Target, the SUKH-4 immunity protein of a Streptomycetaceae toxin-antitoxin system: MADALRIAITRRDVEEWFGPDEVVRHDLPGIAHEPTRRFLAEVGLPRRAALIGFEPDAEPDPGRDGRIVLGAYGSLRTADQAVLLDGATGRVFAEERYGDPALMSVDVSTLVRNCALVEAIRPGRGPVRTAEELIDLLGETEPELNPGHSFWHTSFALWQLRRAALPGDGLAVRITPAMLDLVYENEFSGYEERQLPAAITHEPTRRFLLDVGLIDAWAYLDMRSDGKPLPTLAELAAERRADWDDEPEPPADAEHLVVLGYVSEDGDLLVDGRTGVVRRWNTGGDEPFLDTLDTDLSTLAFTMWVIGRMHRQGERFGIGIHDVWESIAVDLLSSVDPLAWAEPGGYWEDMILDGINGLGP

Starting design, a 75-residue minibinder: GEPLTKEQTMHLLTYLKRAIKKNPGDKEEAYEEMIELVEGHIENPEQREQFKRIIERYYDGEISRGEMDFTLYNL

A model of the two together, with the target as the first chain:
């Protein structure tokens, strides 16, 4: 009896999931496993799905133990890692920067099914399946996978979190205390009206500070909590210049920048009172500079919430942090927080791509 | 003298970071500059001695720069 693929997937299924123009057949005679060769020739692969660009090589790669490169995964900001097919068994592996490639899918049928599931949930709308339901499906159809090194376990846990990125009223994301309580119970509180300076003319930012406040649970982002009115950077800089020799000149728009707290070792955490954009005044190095942390306070809170939720899901499901985690986080967060990700080398890019050391509780 | 406020402490830490960066490969010069900063900016004697002790542990290699900053911030 010839081996069959784990699940039955037809060309019509894949065309329905990805669109007929986005599904490409591949004739790869170097594949000894006939069901895999037939699937690729008759059903095909999407051009791109689940952060994987599919561009199969015609020949096995001797440098990868004779496996066939099916494509590569990654975001624009991460290094691409190969997706590899064992032509003898039909098993699919994901390369990792460190260590041996990890089993990604038991065969091309589950690979394509899982791509379709990710693409169904990734926009944050459409049919609802929870991370639990999707991970249960992996357990039923692919019990061979190790959650600690699983592309799909990580994908299903992270992409569902995008559903919480509902449009805000004047801010990018709707953040509520109930949402934050899922991760940060008793670790945020609203400011009082008397603490908010006139420099904050952006009404959605004022409402956020009054109704939600700031998450004060991270060692590296310390929020002012002394009960006093929040100063502008111009006011703080003038006070500092009276006490400190060689104090750098503040930026030109310092009177519009309201000090919310501090970025550990680097300087001041700010919000632009006119626009709601979250900034950093970095004075810890040779030259001071002003950069952008987040589009607004809601995307700051959302970023911290996502990282905290993914930490909780990792504990619950045994999911490790690895290359796919970073790629998905970058793709998800950049779509929600465009100013934080507009330029290379931003605060969150450094924290995520250099590891999650010191982020969150 | 009054102890430093949290804001004043955070700002002192940026100057300590600069002292280390200004003196790459010269840990003794960085240490001396950091002690001068502490003596010049901390009036409370107990706080001043606490800061010096923590900075000395960094100089002696007992703690990392990050551990020093975290400890000073949480005094």
């Amino acid at each position: 009896m010839a081996d069959a693929l784990r699940i039955a997937i037809t060309r019509r299924d894949v065309e329905e999931w990805f669109g007929p123009d986005e599904v490409v057949r591949h004739d790869l005679p170097g594949i000894a496993h006939e069901p895999t060769r037939r699937f690729l020739a008759e059903v095909g692969l999407p051009r791109r799905a689940a952060l994987i660009g599919f561009e199969p090589d015609a020949e096995p790669d001797p440098g990868r133990d004779g496996r066939i490169v099916l494509g590569a995964y990654g975001s624009l900001r991460t290094a691409d890692q190969a997706v590899l097919l064992d032509g003898a068994t039909g098993r699919v592996f994901a390369e990792e920067r460190y260590g041996d490639p990890a089993l990604m899918s038991v065969d091309v049928s589950t690979l394509v099914r899982n791509c379709a599931l990710v693409e169904a949930i990734r926009p944050g709308r459409g049919p609802v399946r929870t991370a639990e339901e999707l991970i249960d499906l992996l357990g039923e159809t692919e019990p061979e996978l190790n959650p600690g090194h699983s592309f799909w376990h990580t994908s299903f846990a992270l992409w569902q979190l995008r559903r919480a990125a509902l449009p805000g009223d004047g801010l990018a994301v709707r953040i509520t205390p109930a949402m934050l309580d899922l991760v940060y119970e008793n670790e945020f509180s609203g400011y009082e009206e008397r603490q908010l300076p006139a420099a904050i003319t952006h009404e959605p930012t004022r409402r956020f500070l009054l109704d939600v406040g700031l998450i004060d649970a991270w060692a590296y982002l310390d929020m002012r909590s002394d009960g006093k009115p929040l100063p502008t950077l111009a006011e703080l800089a003038a006070e500092r210049r009276a006490d400190w020799d060689d104090e750098p000149e503040p930026p030109a728009d310092a009177e519009h920048l309201v000090v919310l707290g501090y970025v550990s070792e680097d300087g001041d955490l700010l919000v632009d009172g006119r626009t709601g954009v979250v900034r950093r005044w970095n004075t810890g190095g040779d030259e001071p500079f002003l950069d952008t942390l987040d589009t607004d306070l809601s995307t700051l809170a959302f970023t911290m919430w996502v990282i905290g939720r993914m930490h909780r899901q990792g504990e619950r499901f045994g999911i490790g942090i690895h290359d796919v985690w970073e790629s998905i986080a970058v793709d998800l967060l950049s779509s929600v927080d465009p100013l934080a990700w507009a330029e290379p080398g931003g605060y969150w890019e450094d924290m995520i791509l250099d590891g999650i050391n010191g982020l969150g509780p | 003298g009054e102890p430093l406020t949290k804001e004043q402490t955070m700002h002192l830490l940026t100057y300590l970071k600069r002292a280390i960066k200004k003196n790459p490969g010269d840990k003794e010069e960085a240490y001396e500059e950091m002690i001068e900063l502490v003596e010049g900016h901390i009036e409370n004697p107990e706080q001043r001695e606490q800061f010096k002790r923590i900075i000395e542990r960094y100089y002696d290699g007992e703690i990392s720069r990050g551990e020093m900053d975290f400890t000073l911030y949480n005094l």

The site on the target is largely acidic, with Asp222, Glu247, Glu265 and Asp266, but it also offers the aromatic rings of Trp244 and Tyr262 and a basic patch around Arg240. The binder meets it mainly through helices 1 and 4. Every residue numbered above 200 belongs to the target, and the others to the binder.

All structures and binding effects described here are computed, and none has been measured. Each variant is compared with the reference, the best design so far, which is initially the starting design.

## Variant 1: K17N

Lys17, in helix 1, forms a salt bridge with Asp266, touches Glu265 and Gly284, and hydrogen-bonds to the Glu265 backbone. Substitution by asparagine is predicted to be neutral, so the reference stands. Asn17 gives up the salt bridge but bonds to the backbones of Glu265 and Gly284, while the binder's Asp69 gains a hydrogen bond to Ser264. Gains and losses may simply cancel.

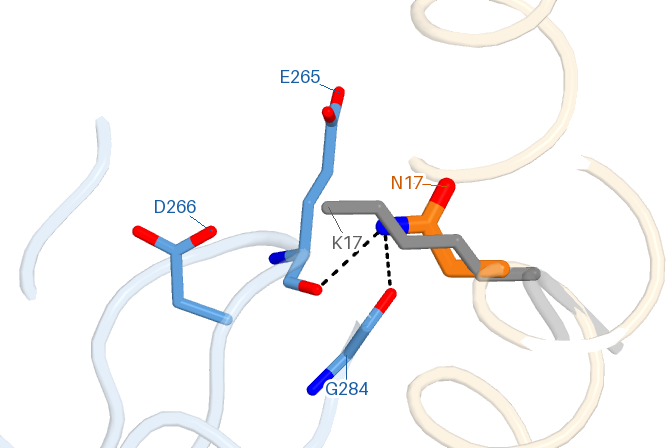
K17N beside Glu265, Asp266 and Gly284, with the old side chain in gray, the new one in orange and target residues in blue. These views use one predicted model apiece and draw its polar contacts as dashes; a bond that most other predictions lack is treated as absent in the text.

## Variant 2: H41D

His41 reaches from helix 2 to rest against Trp244. Aspartate here ranks lower, and histidine stays. The new residue cannot be placed reliably, but a short carboxylate is plausibly a poorer partner for tryptophan than a ring.

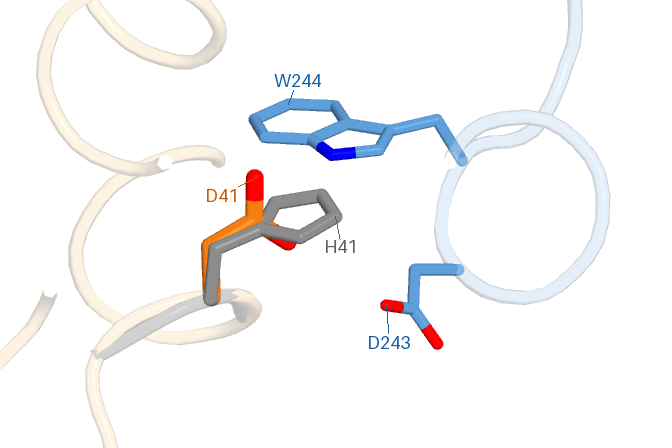
H41D overlaid on the reference pose, near the target's Asp243 and Trp244.

## Variant 3: G66Y

Gly66, in helix 4, only grazes Glu265. The tyrosine variant scores about level with the reference and is not kept. Despite its size, Tyr66 also makes only glancing contact, which suggests that its added bulk contributes little to the interface.

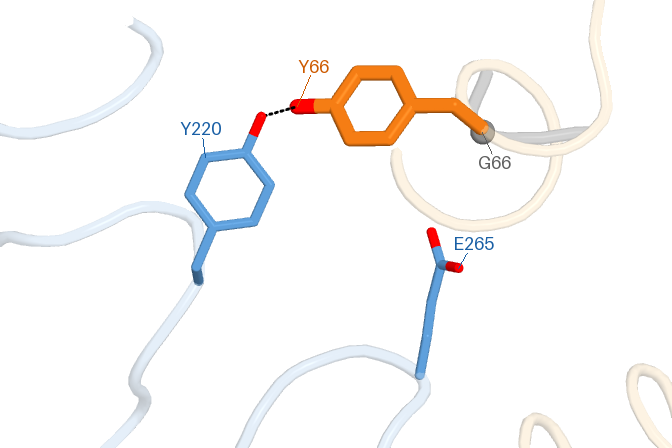
G66Y with the target's Tyr220 and Glu265.

## Variant 4: L12K

Leu12, in helix 1, lies against Trp244. Lysine is disfavored by the calculation and is discarded. Its modelled position is uncertain, though putting a charge where a hydrophobic side chain meets the indole ring is a likely cost.

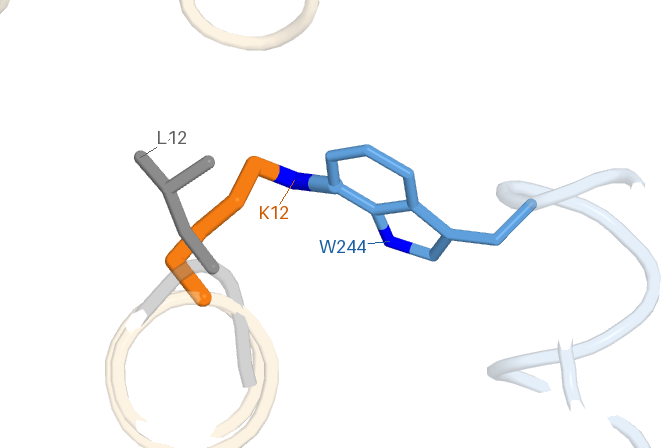
L12K next to the target's Trp244.

## Variant 5: R18K

Arg18, in helix 1, touches Pro248 and hydrogen-bonds to the Thr283 backbone. Lysine leaves the ranking essentially unchanged, so arginine remains. Lys18 preserves the hydrogen bond and contacts Gly284 in place of Pro248. Either long, basic donor seems to suit this loop.

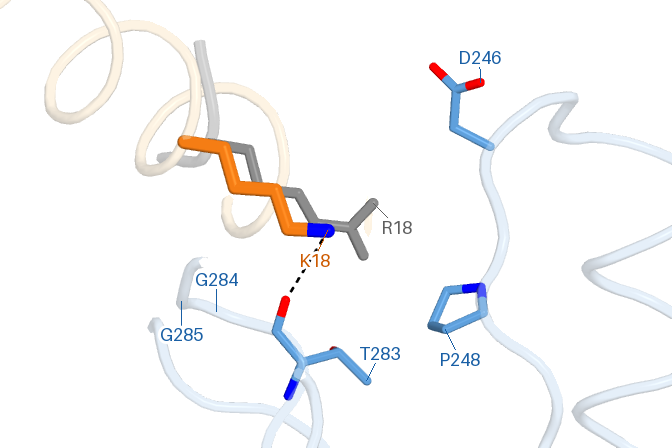
R18K among the target's Pro248, Thr283 and Gly284.

## Variant 6: Y73K

Tyr73, in helix 4, leans on Asp222 and hydrogen-bonds to it. With lysine, the design scores far above the reference and replaces it. Lys73 still lies against Asp222 but now forms a salt bridge with it, and it donates hydrogen bonds to Ser264 and the Ala219 backbone. Elsewhere, Arg18 gains contact with Gly284. The likely advantage is that a flexible, positively charged side chain can satisfy the carboxylate and neighboring oxygens together.

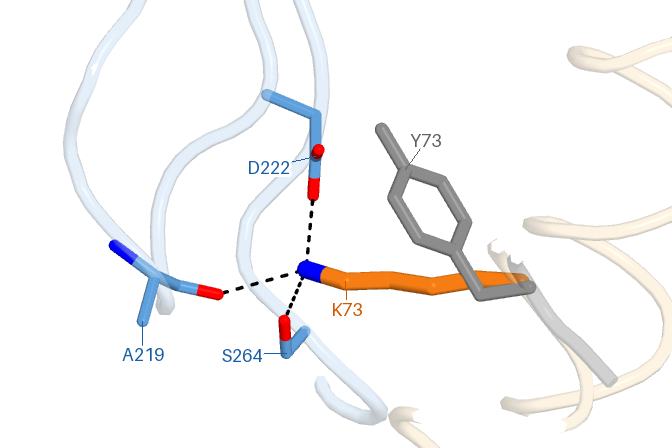
Y73K with the target's Ala219, Asp222 and Ser264.

## Variant 7: K17N

In the reference that now carries Lys73, Lys17 touches Glu265 and Gly284 and pairs with Asp266. This time asparagine is expected to enhance affinity, and it is carried forward. Asn17 hydrogen-bonds to the backbones of Glu265 and Gly284, Arg18 gains a main-chain bond to Gly284, and the charge of Asp69 no longer sits close to Glu265.

Unlike in variant 1, the outgoing lysine has no backbone bond to Glu265, so asparagine may have more to add. A substitution's value can depend on the rest of the sequence.

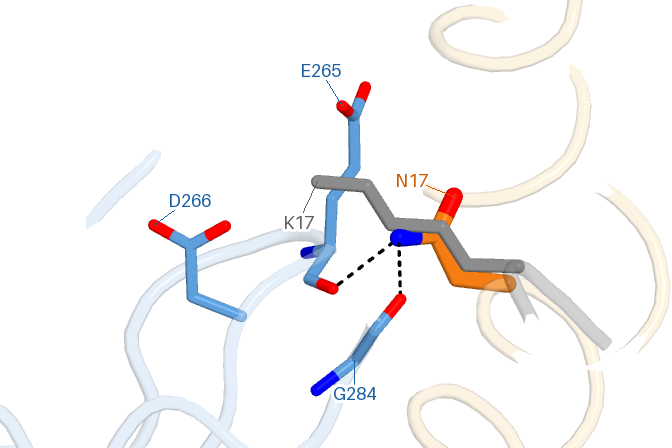
K17N in the Lys73 background, near the target's Glu265, Asp266 and Gly284.

## Variant 8: E7L

Glu7, early in helix 1, contacts Leu236 and forms a salt bridge with Arg240. Leucine is predicted to be deleterious and is not adopted. Leu7 settles against Arg224, but nonpolar contact apparently cannot replace charge pairing in this basic patch.

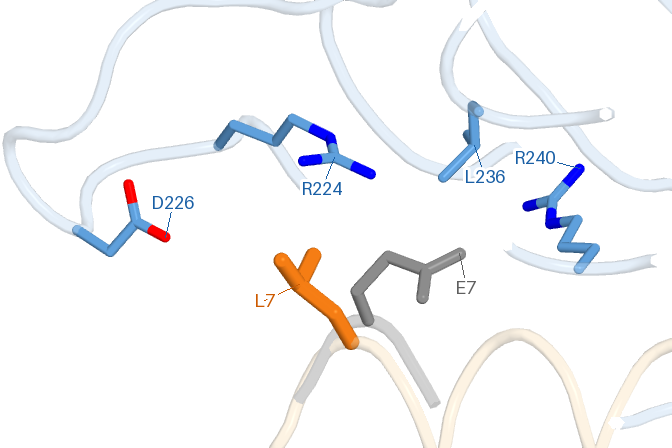
E7L with the target's Arg224, Leu236 and Arg240.

## Variant 9: N17D

Asn17 lies against Glu265 and bonds to its backbone and that of Gly284. The aspartate variant scores below the reference, which keeps asparagine. Asp17 loses those hydrogen bonds and brings a negative charge near Glu265, while Asp69 also loses touch with that residue. Because asparagine and aspartate are so similar in shape, repulsion and the missing amide donor are the probable causes.

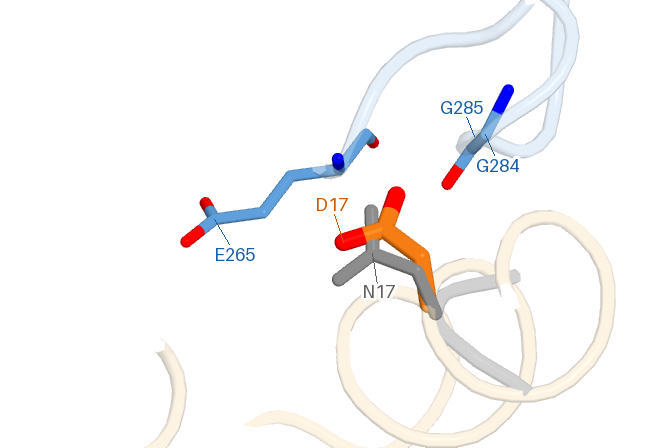
N17D beside the target's Glu265, Gly284 and Gly285.

## Variant 10: L12I

Leu12, in contact with Trp244, is exchanged for its isomer. The calculation has no clear preference, and leucine is retained. Ile12 still meets Trp244. Elsewhere, Asn17 gains contact with Gly284, Tyr15 loses its bond to the Asp245 backbone, and Phe70 leaves Ala219. Taken with L12K, this suggests that hydrophobicity matters more here than exact branching.

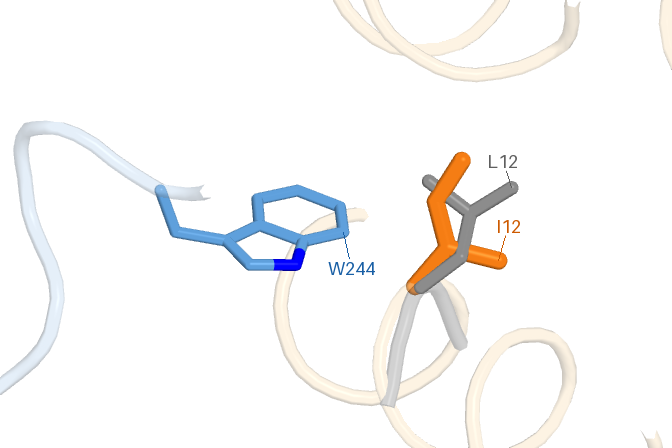
L12I next to the target's Trp244.

## Variant 11: E7K

This substitution reverses the charge of Glu7, which touches Leu236 and pairs with Arg240. The variant ranks far lower and is dropped. Lys7 has no salt bridge and lies against the positive Arg224, while Tyr15 shifts its backbone bond from Asp245 to Asp246. Repulsion added to a lost attraction would explain why lysine fares worse than leucine.

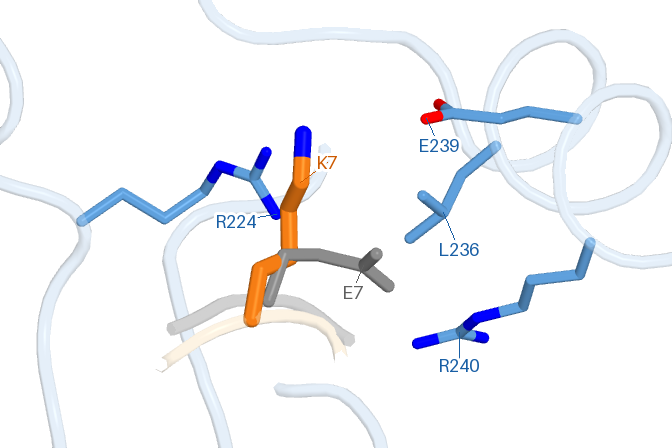
E7K among the target's Arg224, Leu236, Glu239 and Arg240.

## Variant 12: D69R

Asp69, in helix 4, hydrogen-bonds to Tyr262 and touches Glu265. Arginine is expected to reduce affinity, so the reference is unchanged. Arg69 rests on Ser264 without pairing with Glu265, and Lys73 loses its bond to Ser264, although Lys21 gains a salt bridge with Asp266. Arginine may be disturbing Lys73 while giving up the contacts that aspartate makes. A nearby acid does not guarantee that a positive charge will help.

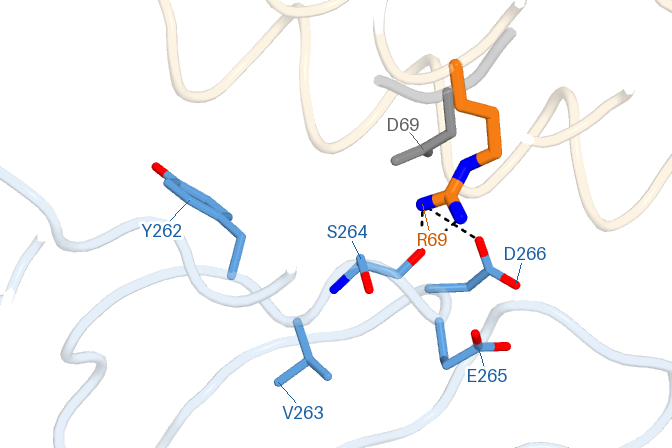
D69R with the target's Tyr262, Ser264, Glu265 and Asp266.

## Variant 13: E7D

Glu7, the partner of Arg240 and neighbor of Leu236, is shortened by one methylene group. The change is predicted to be neutral, and glutamate stays. Asp7 leaves Leu236 but forms salt bridges with Arg224 and Arg240. Across the substitutions at this position, negative charge appears more important than length.

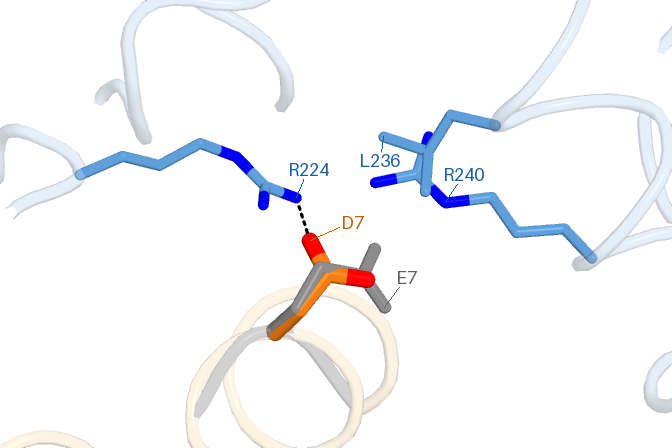
E7D near the target's Arg224, Leu236 and Arg240.

## Variant 14: Y15P

Tyr15, in helix 1, sits against Trp244 and hydrogen-bonds to Glu247 and the Asp245 backbone. The calculation disfavors proline, which is set aside. Pro15 makes no lasting contact with the target, Leu12 parts from Trp244, and Asn17 loses its backbone bonds. New contacts from Gln8 to Asp243 and Trp244, and from Thr14 to Tyr262, do not appear to compensate. Besides removing the aromatic ring, proline probably distorts the helix, since it lacks a backbone NH.

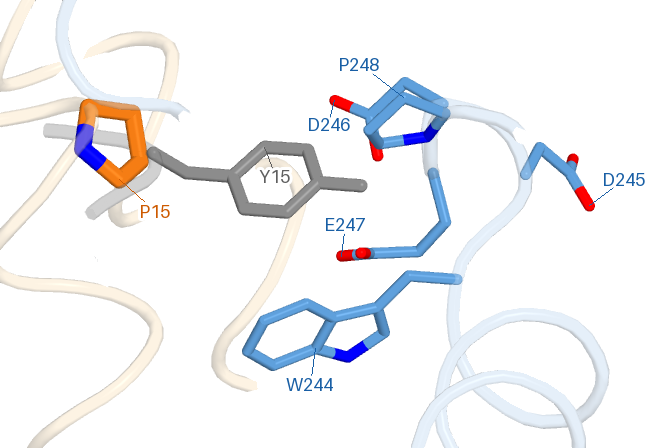
Y15P beside the target loop from Trp244 to Pro248.

## Variant 15: M10R

Met10, in helix 1, fits against Asp222 and Tyr262. The arginine variant ranks lower, leaving methionine in place. Arg10 keeps contact with Tyr262 but neither touches nor pairs with Asp222. Lys73 gains contact with Tyr262, and the backbone bond of Tyr15 moves from Asp245 to Asp246. An unpaired charge in place of nonpolar packing may account for the loss.

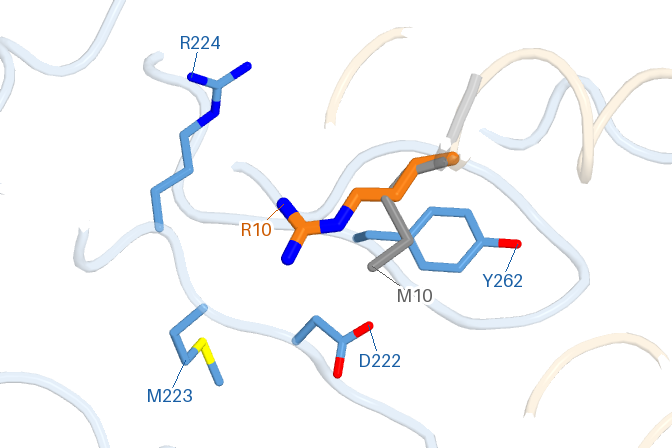
M10R with the target's Asp222, Arg224 and Tyr262.

## Variant 16: D69F

Asp69, bonded to Tyr262 and touching Glu265, now gives way to an aromatic ring. Phenylalanine is strongly favored by the calculation, and this variant becomes the reference. Phe69 lies against Glu265, and new packing appears between Lys6 and Asp222, Met10 and Ser264, and Leu13 and Glu265.

The bond to Tyr262 is lost, as are backbone bonds from Asn17 to Glu265 and from Arg18 to Gly284, and Lys73 no longer presses against Asp222, though their salt bridge remains. Better packing and the removal of an acid from an acidic neighborhood probably outweigh these losses.

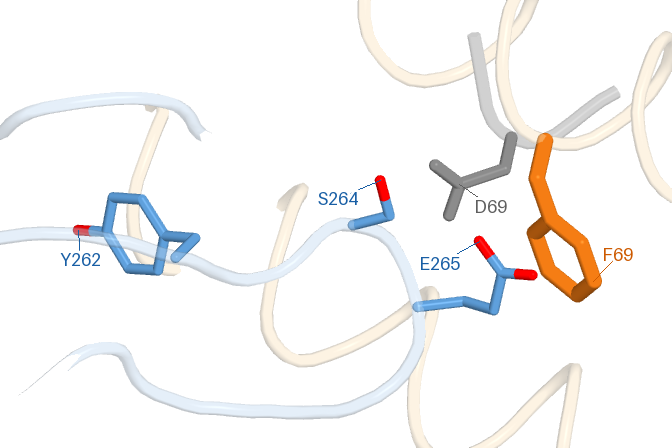
D69F beside the target's Tyr262, Ser264 and Glu265.

## What the target wants

The best design overall combines K17N, D69F and Y73K: GEPLTKEQTMHLLTYLNRAIKKNPGDKEEAYEEMIELVEGHIENPEQREQFKRIIERYYDGEISRGEMFFTLKNL

It ranks far above the starting design, and its interface is predicted with confidence.

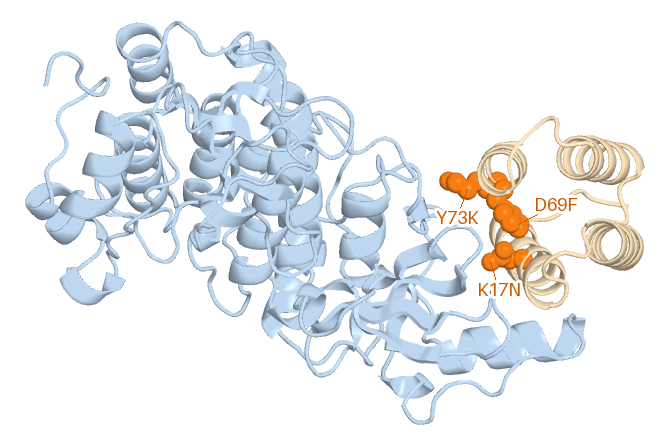
The whole complex, with the target in pale blue, the binder in pale orange and the K17N, D69F and Y73K side chains as orange spheres.

On helix 4, where the largest gains arise, the predictions favor lysine at position 73 to pair with Asp222 and phenylalanine at 69 to lie against Glu265. Lys6 and Arg65 also form modelled salt bridges with these respective target residues, though no variant tests them.

On helix 1, they favor an acid at position 7 facing Arg224 and Arg240, methionine at 10 against Tyr262, and arginine or lysine at 18 for the Thr283 backbone. With Lys73 present, the neutral amide of asparagine is preferred at 17, beside Gly284. The target's Trp244 is best served by hydrophobic or ring-bearing neighbors: leucine or isoleucine at 12, tyrosine at 15 and, from helix 2, histidine at 41.

The predictions argue against leucine and especially lysine at 7, positive charge at 10, 12 or 69, aspartate at 17 or 41, and proline at 15. Although the site is acidic overall, they favor adding a charge only where it can reach a specific partner.